User: The target is peptidyl-tRNA hydrolase from Pyrobaculum aerophilum.

Target sequence: MDVKMTIAIRGDLKISCGKAAAQAGHAAVECVLAAMGDAKWRKWLDQWLEEGQKKIVLTADDAAHLYQLHERAKSLGLPTAVVIDAGLTELPPGTPTAICVGPAPDELVDKVTGSLKLYK

Starting minibinder sequence: MSPRERWREVKRVGRAVIDDPKAILKAIQMYAKKKDDRSVFFLLGYLIANDKTGALDAAFKNKKFQKEFEKIHKKLKDPEAKKLLGAMLEIAQ

Predicted starting complex, target first:
Amino acid sequence: MDVKMTIAIRGDLKISCGKAAAQAGHAAVECVLAAMGDAKWRKWLDQWLEEGQKKIVLTADDAAHLYQLHERAKSLGLPTAVVIDAGLTELPPGTPTAICVGPAPDELVDKVTGSLKLYK
Amino acid sequence: MSPRERWREVKRVGRAVIDDPKAILKAIQMYAKKKDDRSVFFLLGYLIANDKTGALDAAFKNKKFQKEFEKIHKKLKDPEAKKLLGAMLEIAQ
């Protein structure tokens, strides 16, 4: 059983690669924190930490798509969080920028983000 | 109202209603009645990101509330707000 985390960043935003990297970092922290608070998720988190913390950064279409992915992850009982910009970028405060899914078994994470393309 | 002031106010409203399905509907109705579609978008986002009790899901699965959300959806002009509310209604199906 392999475990991973995926991070989806909005492809419709015009943000620099450095800012996108910061959003991915924020997302990873949020999903780790979410997983620490649940006994089932903690098992997946511990395995993920031991095995090298596999992360894949993917592209979501827009804000509604981010929220739909987040809701699907919740419905499947997976660790997930939305990154909402507090005004630390040029974006309006309250703008969703990214979500994370996992750490969780690859097969479950793929049910949420498996069709998404890599972030460029 | 500045973007920062709007987000502050939306968070204040969101925290007040997050655990009560009827209050959630009323807050969304309030912004929609004022034609403040941006705040509808930001409030929906806040509620989605922070719902811990399932109150948001309960609001969207309530058949009487669905009719009210559909009325709001028809009136929304902001594309992001309209798309997000539509997506939430579709998920509840």
């Amino acid at each position: 059983m392999d475990v991973k985390m995926t991070i989806a960043i909005r492809g419709d935003l015009k943000i620099s690669c450095g800012k996108a990297a910061a959003q991915a970092g924020h997302a990873a922290v949020e999903c780790v924190l979410a997983a620490m608070g649940d006994a089932k998720w903690r098992k997946w988190l511990d395995q993920w930490l031991e095995e090298g913390q596999k992360k894949i950064v993917l592209t979501a279409d827009d804000a509604a798509h981010l929220y739909q992915l987040h809701e699907r992850a919740k419905s499947l009982g997976l660790p997930t969080a939305v990154v909402i910009d507090a005004g630390l970028t040029e974006l309006p405060p309250g703008t969703p920028t990214a979500i994370c899914v996992g750490p969780a078994p690859d097969e479950l994470v793929d049910k949420v983000t498996g069709s998404l393309k890599l972030y460029k | 109202m500045s973007p920062r002031e709007r987000w502050r106010e939306v968070k204040r409203v969101g925290r007040a209603v997050i655990d009560d399905p009827k209050a959630i509907l009323k807050a969304i109705q309030m912004y929609a009645k004022k034609k403040d579609d941006r705040s509808v978008f930001f409030l929906l986002g806040y509620l989605i990101a922070n719902d811990k009790t399932g109150a948001l899901d309960a609001a969207f699965k309530n058949k009487k509330f669905q009719k009210e959300f559909e009325k709001i959806h028809k009136k929304l002009k902001d594309p992001e707000a309209k798309k997000l509310l539509g997506a939430m209604l579709e998920i509840a199906q």

Expert: All structures and outcomes here are computed predictions, with no binding measurements behind them.

User: The first design makes the binder mutations M30→K, F42→Q, A49→K and A59→L. F42 rests on target G94 and A49 on target V82, while the other two make no lasting contact. How does it fare?

Expert: It ranks about level with the starting sequence, which remains the working design. Binder K49 forms a salt bridge with target E30, hydrogen-bonds to the backbone of target V82 and lies against target V82 and I84. Binder Q42 adds a hydrogen bond to the backbone of target P93. These contacts do not explain the lack of gain.

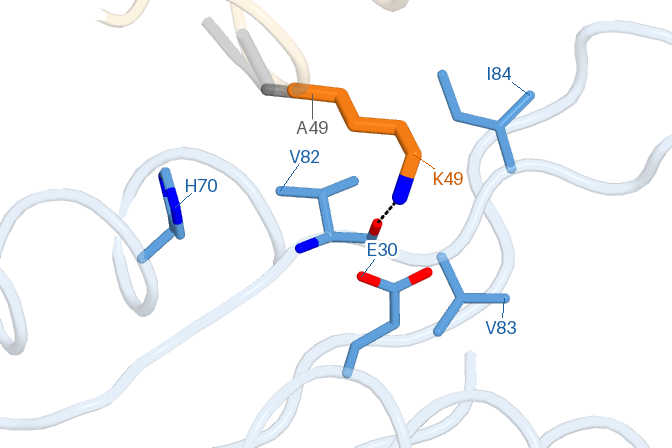
A49→K near target E30, V82 and I84, with the old side chain in gray, the new one in orange and target residues in blue. In every panel, a dashed line is a polar contact in that particular model; a bond that most other predictions lack is treated as absent in the text.

User: What about I48→K with D51→Q? Binder I48 lies against target Y67 and E71, and the backbone of binder D51 hydrogen-bonds to target K74.

Expert: Predicted affinity is much lower. Binder K48 pairs with target E71 but sits near the positive target K74, and the backbone hydrogen bond disappears. Repulsion and the lost bond may outweigh the new salt bridge.

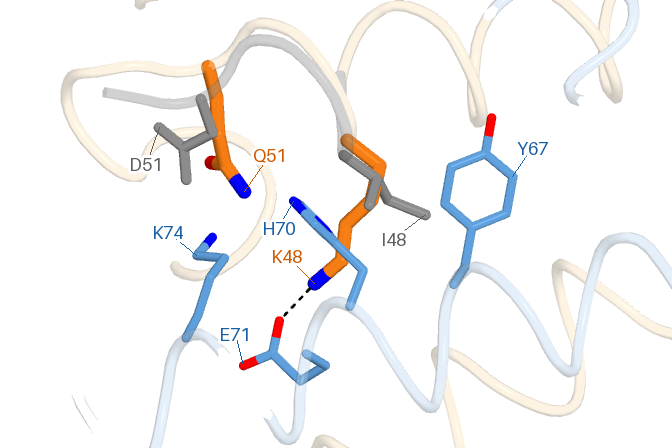
I48→K and D51→Q beside target Y67, E71 and K74.

User: And K83→W with M88→R, in helix 6? Binder K83 touches target A64 and forms a salt bridge with target D62, while binder M88 grazes target E71.

Expert: This design ranks far lower. Binder W83 spreads over target A64, Y67 and Q68 but cannot replace the charge pair. Binder R88 bridges to target E71 while approaching the like charge of target K74. Either change could be costly.

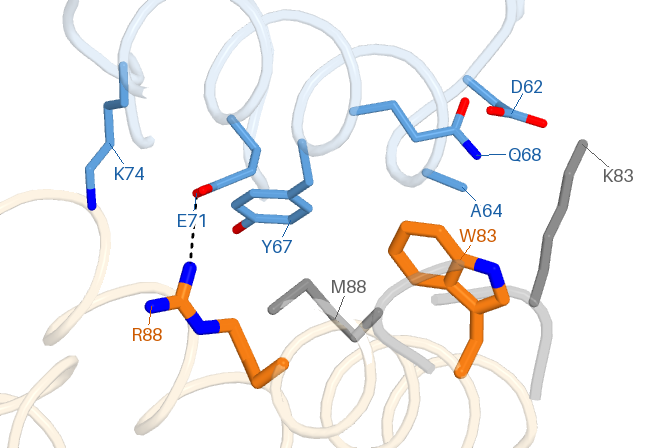
K83→W and M88→R with target D62, Y67, E71 and K74.

User: Next come W7→Y, A16→K, I48→V and A49→E. Binder W7 covers target I84, P93 and G94, and binder A16 has no stable partner. Binder I48 meets target Y67 and E71, and binder A49 meets target V82.

Expert: The predicted effect is strongly negative. The binder's smaller Y7 and V48 lose target I84 and E71, respectively, and its E49 puts an acid against the nonpolar target I84. Thinner packing and an unpaired charge are plausible causes.

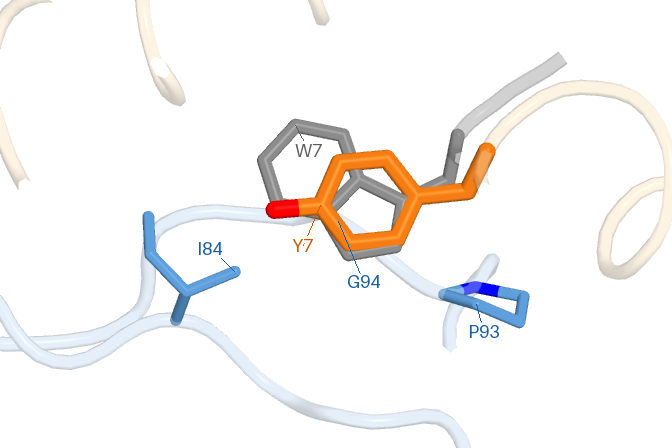
W7→Y beside target I84, P93 and G94.

User: Suppose the mutations are W7→H, I48→Y, A49→L and K83→N. The old residues touch the target around P93, Y67, V82 and D62, respectively.

Expert: That gives a poorer predicted binder. Binder Y48 hydrogen-bonds to target H70 and E71, and binder L49 reaches target Y67, V82 and I84. However, binder H7 keeps only target P93, and binder N83 offers target D62 a hydrogen bond in place of a salt bridge. The losses seem to outweigh the additions.

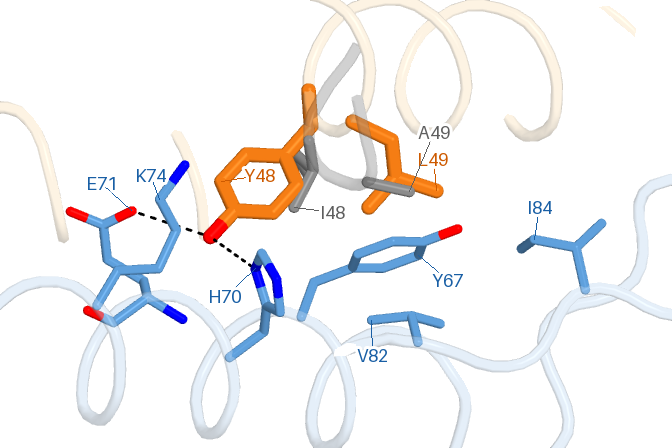
I48→Y and A49→L among target Y67, H70, E71, V82 and I84.

User: How about A49→E and K83→Y, replacing the alanine on target V82 and the lysine paired with target D62?

Expert: It ranks much lower, and the binder cannot be placed reliably, so its new contacts are unknown. Removing a positive charge and adding a negative one may suit this acidic site poorly.

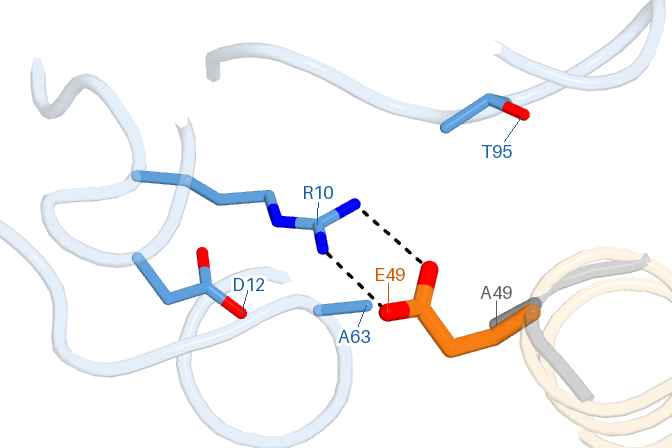
A49→E near target R10, D12, A63 and T95, with the old binder overlaid on the new pose.

User: What do F42→L and P79→K do? Binder F42 sits on target G94, and binder P79 has no regular contact.

Expert: Predicted affinity is slightly higher, and this becomes the working design. Binder L42 still rests on target G94, and binder K79 finds no partner, so the contacts leave the small gain unexplained.

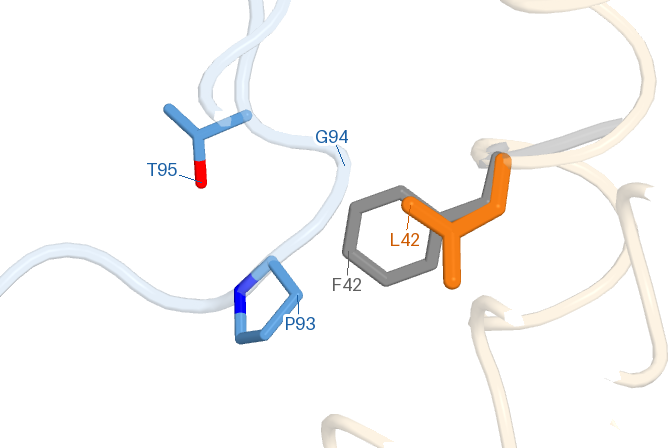
F42→L beside target P93, G94 and T95.

User: Now take P3→R with G45→L. Binder P3 leans on target P93, and binder G45, in helix 3, only brushes target Y67 and I84.

Expert: This is a much poorer predicted binder. Binder R3 shifts to target P92 and binder L45 reaches target P96, while contacts with target Q68, E71 and V82 are lost elsewhere. The binder may be seated less well, though either mutation could be responsible.

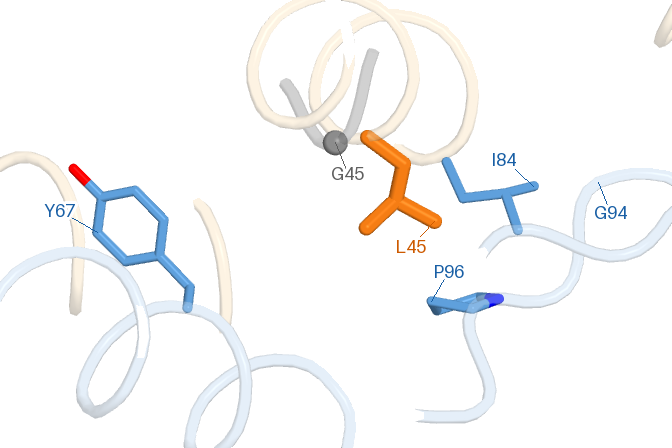
G45→L among target Y67, I84, G94 and P96.

User: What happens with A49→K and L84→T? Binder A49 touches target V82, and binder L84 touches target Y67.

Expert: The design ranks higher, and both mutations carry forward. Binder T84 stays on target Y67. Binder K49 again lies along target V82 and I84, bonding to target E30 and the V82 backbone. Lysine's nonpolar stem and charged tip appear to suit this spot, but it brings no net gain in the first design, so the accompanying mutations probably matter.

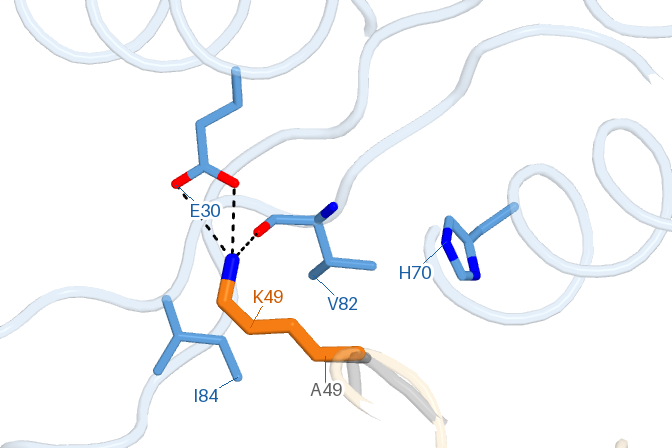
A49→K with target E30, H70, V82 and I84.

User: Consider W7→I, F41→M, E80→V and K83→I. Binder W7 covers target I84, P93 and G94, and binder F41 covers target A63 and P96. The binder's E80 and K83 pair with target R10 and D62.

Expert: Predicted affinity is far lower, and no dependable arrangement of the complex emerges. Removing aromatic packing and salt bridges together probably leaves too little to orient the binder.

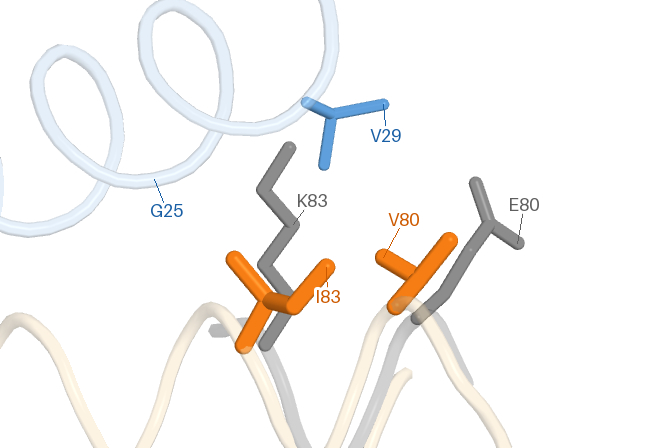
K83→I and E80→V near target G25 and V29, with the old binder overlaid on the new pose.

User: And A16→K with V17→A, in helix 1? Neither old residue consistently touches the target.

Expert: The predicted effect is neutral, so the working design stays. The new residues also lie off the interface, and small shifts elsewhere, including a salt bridge from binder D51 to target K74, bring no evident benefit.

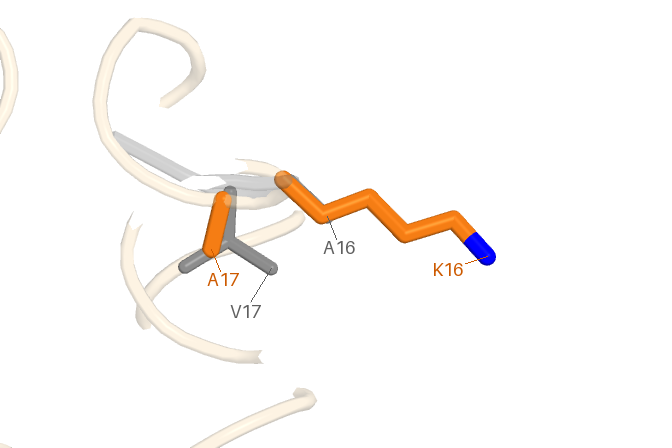
A16→K and V17→A, with no target residue near enough to draw.

User: What of L25→V and Q29→E, in helix 2, where the old residues also lack target partners?

Expert: The ranking is essentially unchanged, and this design is set aside. Neither replacement engages the target, which probably explains the indifference.

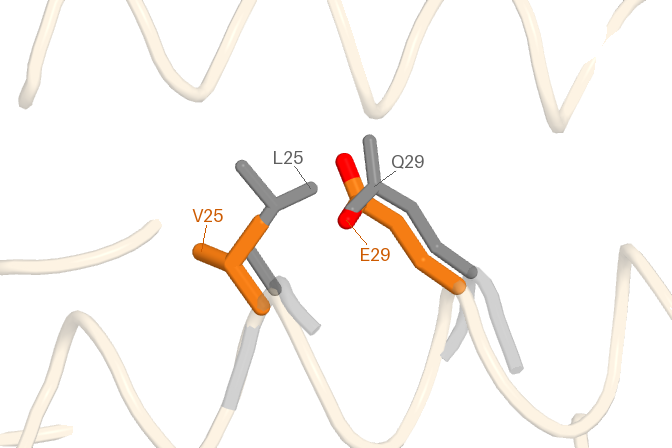
L25→V and Q29→E, with no target residue within drawing range.

User: How do E90→T and I91→H fare? Binder E90 skims target Q68, and binder I91 rests against target Q68 and E71.

Expert: Predicted affinity is about the same, and neither is kept. Binder T90 has no steady partner, while binder H91 retains target E71 and lets go of Q68. This end of helix 6 seems tolerant.

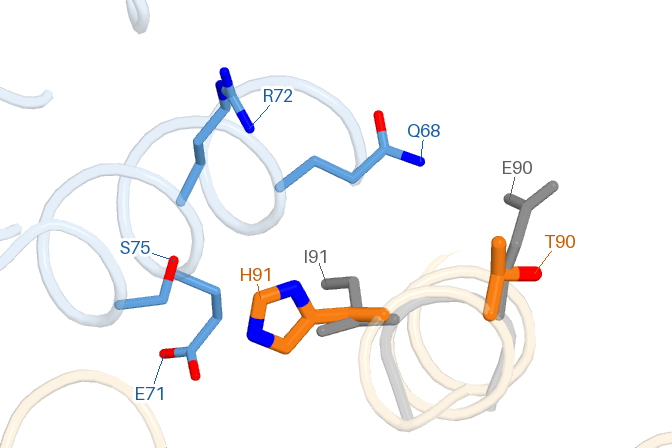
I91→H and E90→T beside target Q68, E71, R72 and S75.

User: Next is I48→R with K83→Y. Binder I48 currently sits on target Y67, and binder K83 contacts target D62 and A64.

Expert: The predicted effect is large and negative, with a placement too uncertain to read contacts from. The design puts a charge at a nonpolar contact and removes the lysine that pairs with target D62, and either could hurt.

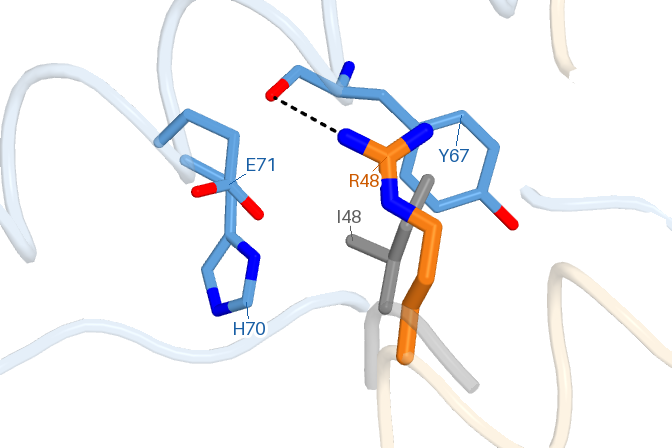
I48→R near target Y67, H70 and E71.

User: What about L25→V, Q29→E, G45→F and D57→E? Binder G45 lightly touches target Y67 and I84, and the others have no persistent contact.

Expert: This is a better predicted binder and becomes the working design. Binder F45 packs against target A63, V82 and P96, while the binder's A87 and M88 take over from its T84 on target Y67. The ring plausibly fills a nonpolar space that glycine leaves empty. L25→V and Q29→E are neutral as a pair, which points toward G45→F, although D57→E is not separated from it. Leucine at binder position 45 reaches only target P96, so shape may matter as well as bulk.

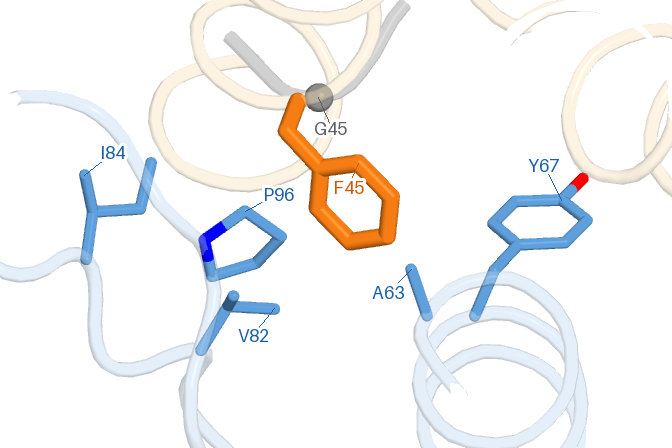
G45→F among target A63, Y67, V82, I84 and P96.

User: And W7→Y with I91→F? Binder W7 lies on target I84, P93 and G94, and binder I91 now meets target Y67, Q68 and E71.

Expert: It ranks about equally, leaving the working design in place. Binder Y7 keeps target P93 and G94, and binder F91 keeps target Y67 and E71. These rings apparently preserve enough of the packing.

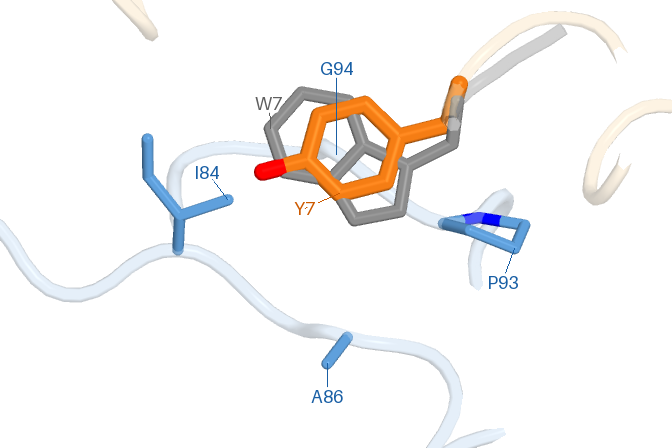
W7→Y with target I84, A86, P93 and G94.

User: What follows from W7→F and K83→W? The old tryptophan covers that same patch, and the lysine touches target A64 and pairs with target D62.

Expert: Predicted affinity is slightly lower. Binder F7 holds target P93 and G94, much as tyrosine does, but binder W83 hardly reaches target D62 or A64. The missing salt bridge is the likelier cost, though the small drop suggests it is not indispensable here.

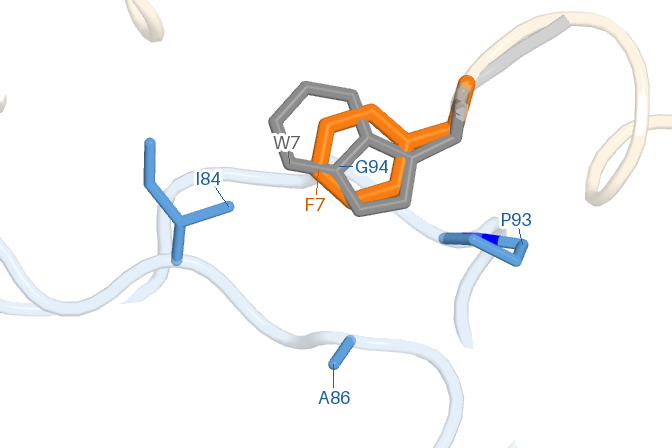
W7→F with target I84, A86, P93 and G94.

User: Take F45→K with M88→Y. Binder F45 sits among target A63, V82 and P96, and binder M88 touches target Y67.

Expert: The design ranks far lower and has no trustworthy pose. Burying a charge in that nonpolar patch would probably be expensive, though the tyrosine may contribute too.

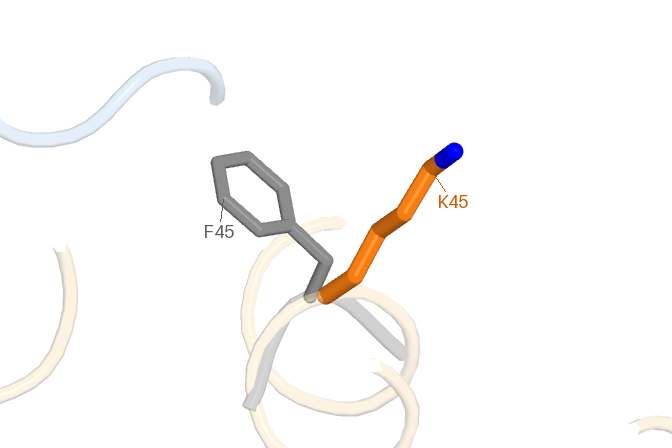
F45→K, with the old binder overlaid on the new pose and no target residue near enough to draw.

User: How about P3→V, F41→V, A87→W and M88→Y? Binder P3 grazes target P92 and P93, and binder F41 covers target A63 and P96. Binder A87 meets target Y67 and Q68, and binder M88 also meets Y67.

Expert: It is a far poorer predicted binder, and its position on the target is unresolved. Valine may leave a gap at binder position 41, and the larger rings may crowd target Y67, but the effects cannot be separated.

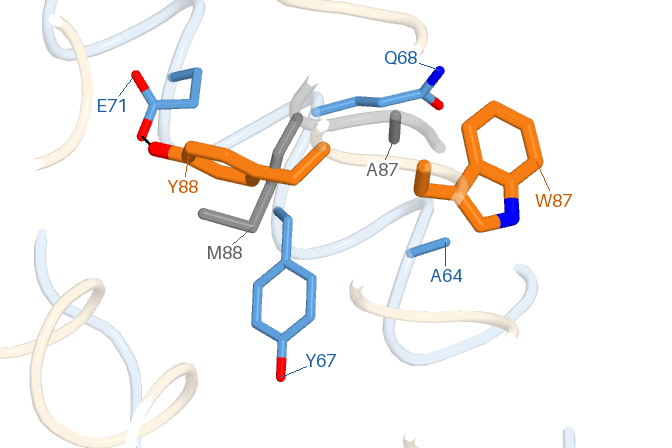
A87→W and M88→Y near target A64, Y67, Q68 and E71.

User: Which design is best overall?

Expert: It is the working design carrying L25→V, Q29→E, F42→L, G45→F, A49→K, D57→E, P79→K and L84→T. It ranks far higher than the start, and its interface is predicted with confidence.

Final sequence: MSPRERWREVKRVGRAVIDDPKAIVKAIEMYAKKKDDRSVFLLLFYLIKNDKTGALEAAFKNKKFQKEFEKIHKKLKDKEAKKTLGAMLEIAQ

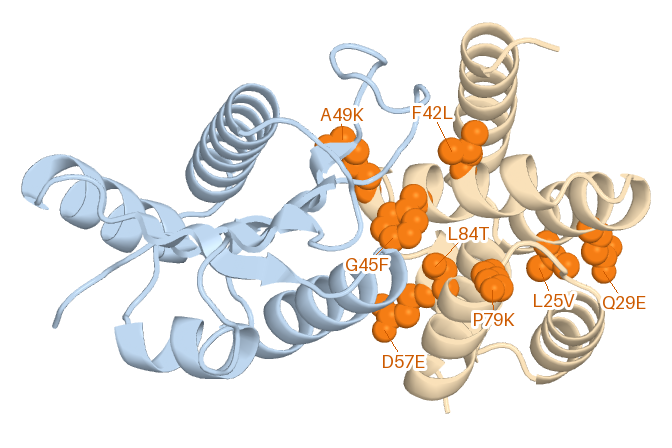
The whole final complex, with the target in pale blue, the binder in pale orange and side chains that differ from the start as orange spheres.

User: What does this target want from a binder?

Expert: The predictions favor a nonpolar center flanked by matched charges, though mutations come in groups, so individual roles are inferred. In binder helix 3, they favor phenylalanines at 41 and 45 over target A63 and P96, leucine at 42 on target G94, and isoleucine at 48 on target Y67. Lysine at binder position 49 can lie across target V82 and I84 to reach target E30.

Around that center, they favor a large aromatic at binder position 7 against target P93 and G94, glutamate at 80 for target R10, and lysine at 83 for target D62. The binder's nonpolar A87, M88 and I91 gather around target Y67, with some latitude at 91.

Designs tend to rank lower when they put a charge at binder position 45 or 48, place an acid at 49, shrink 41, replace the lysine at 83, or bring bulkier residues to 87 and 88. A new salt bridge to target E71 also deserves caution, because the positive side chains modelled there end up close to target K74.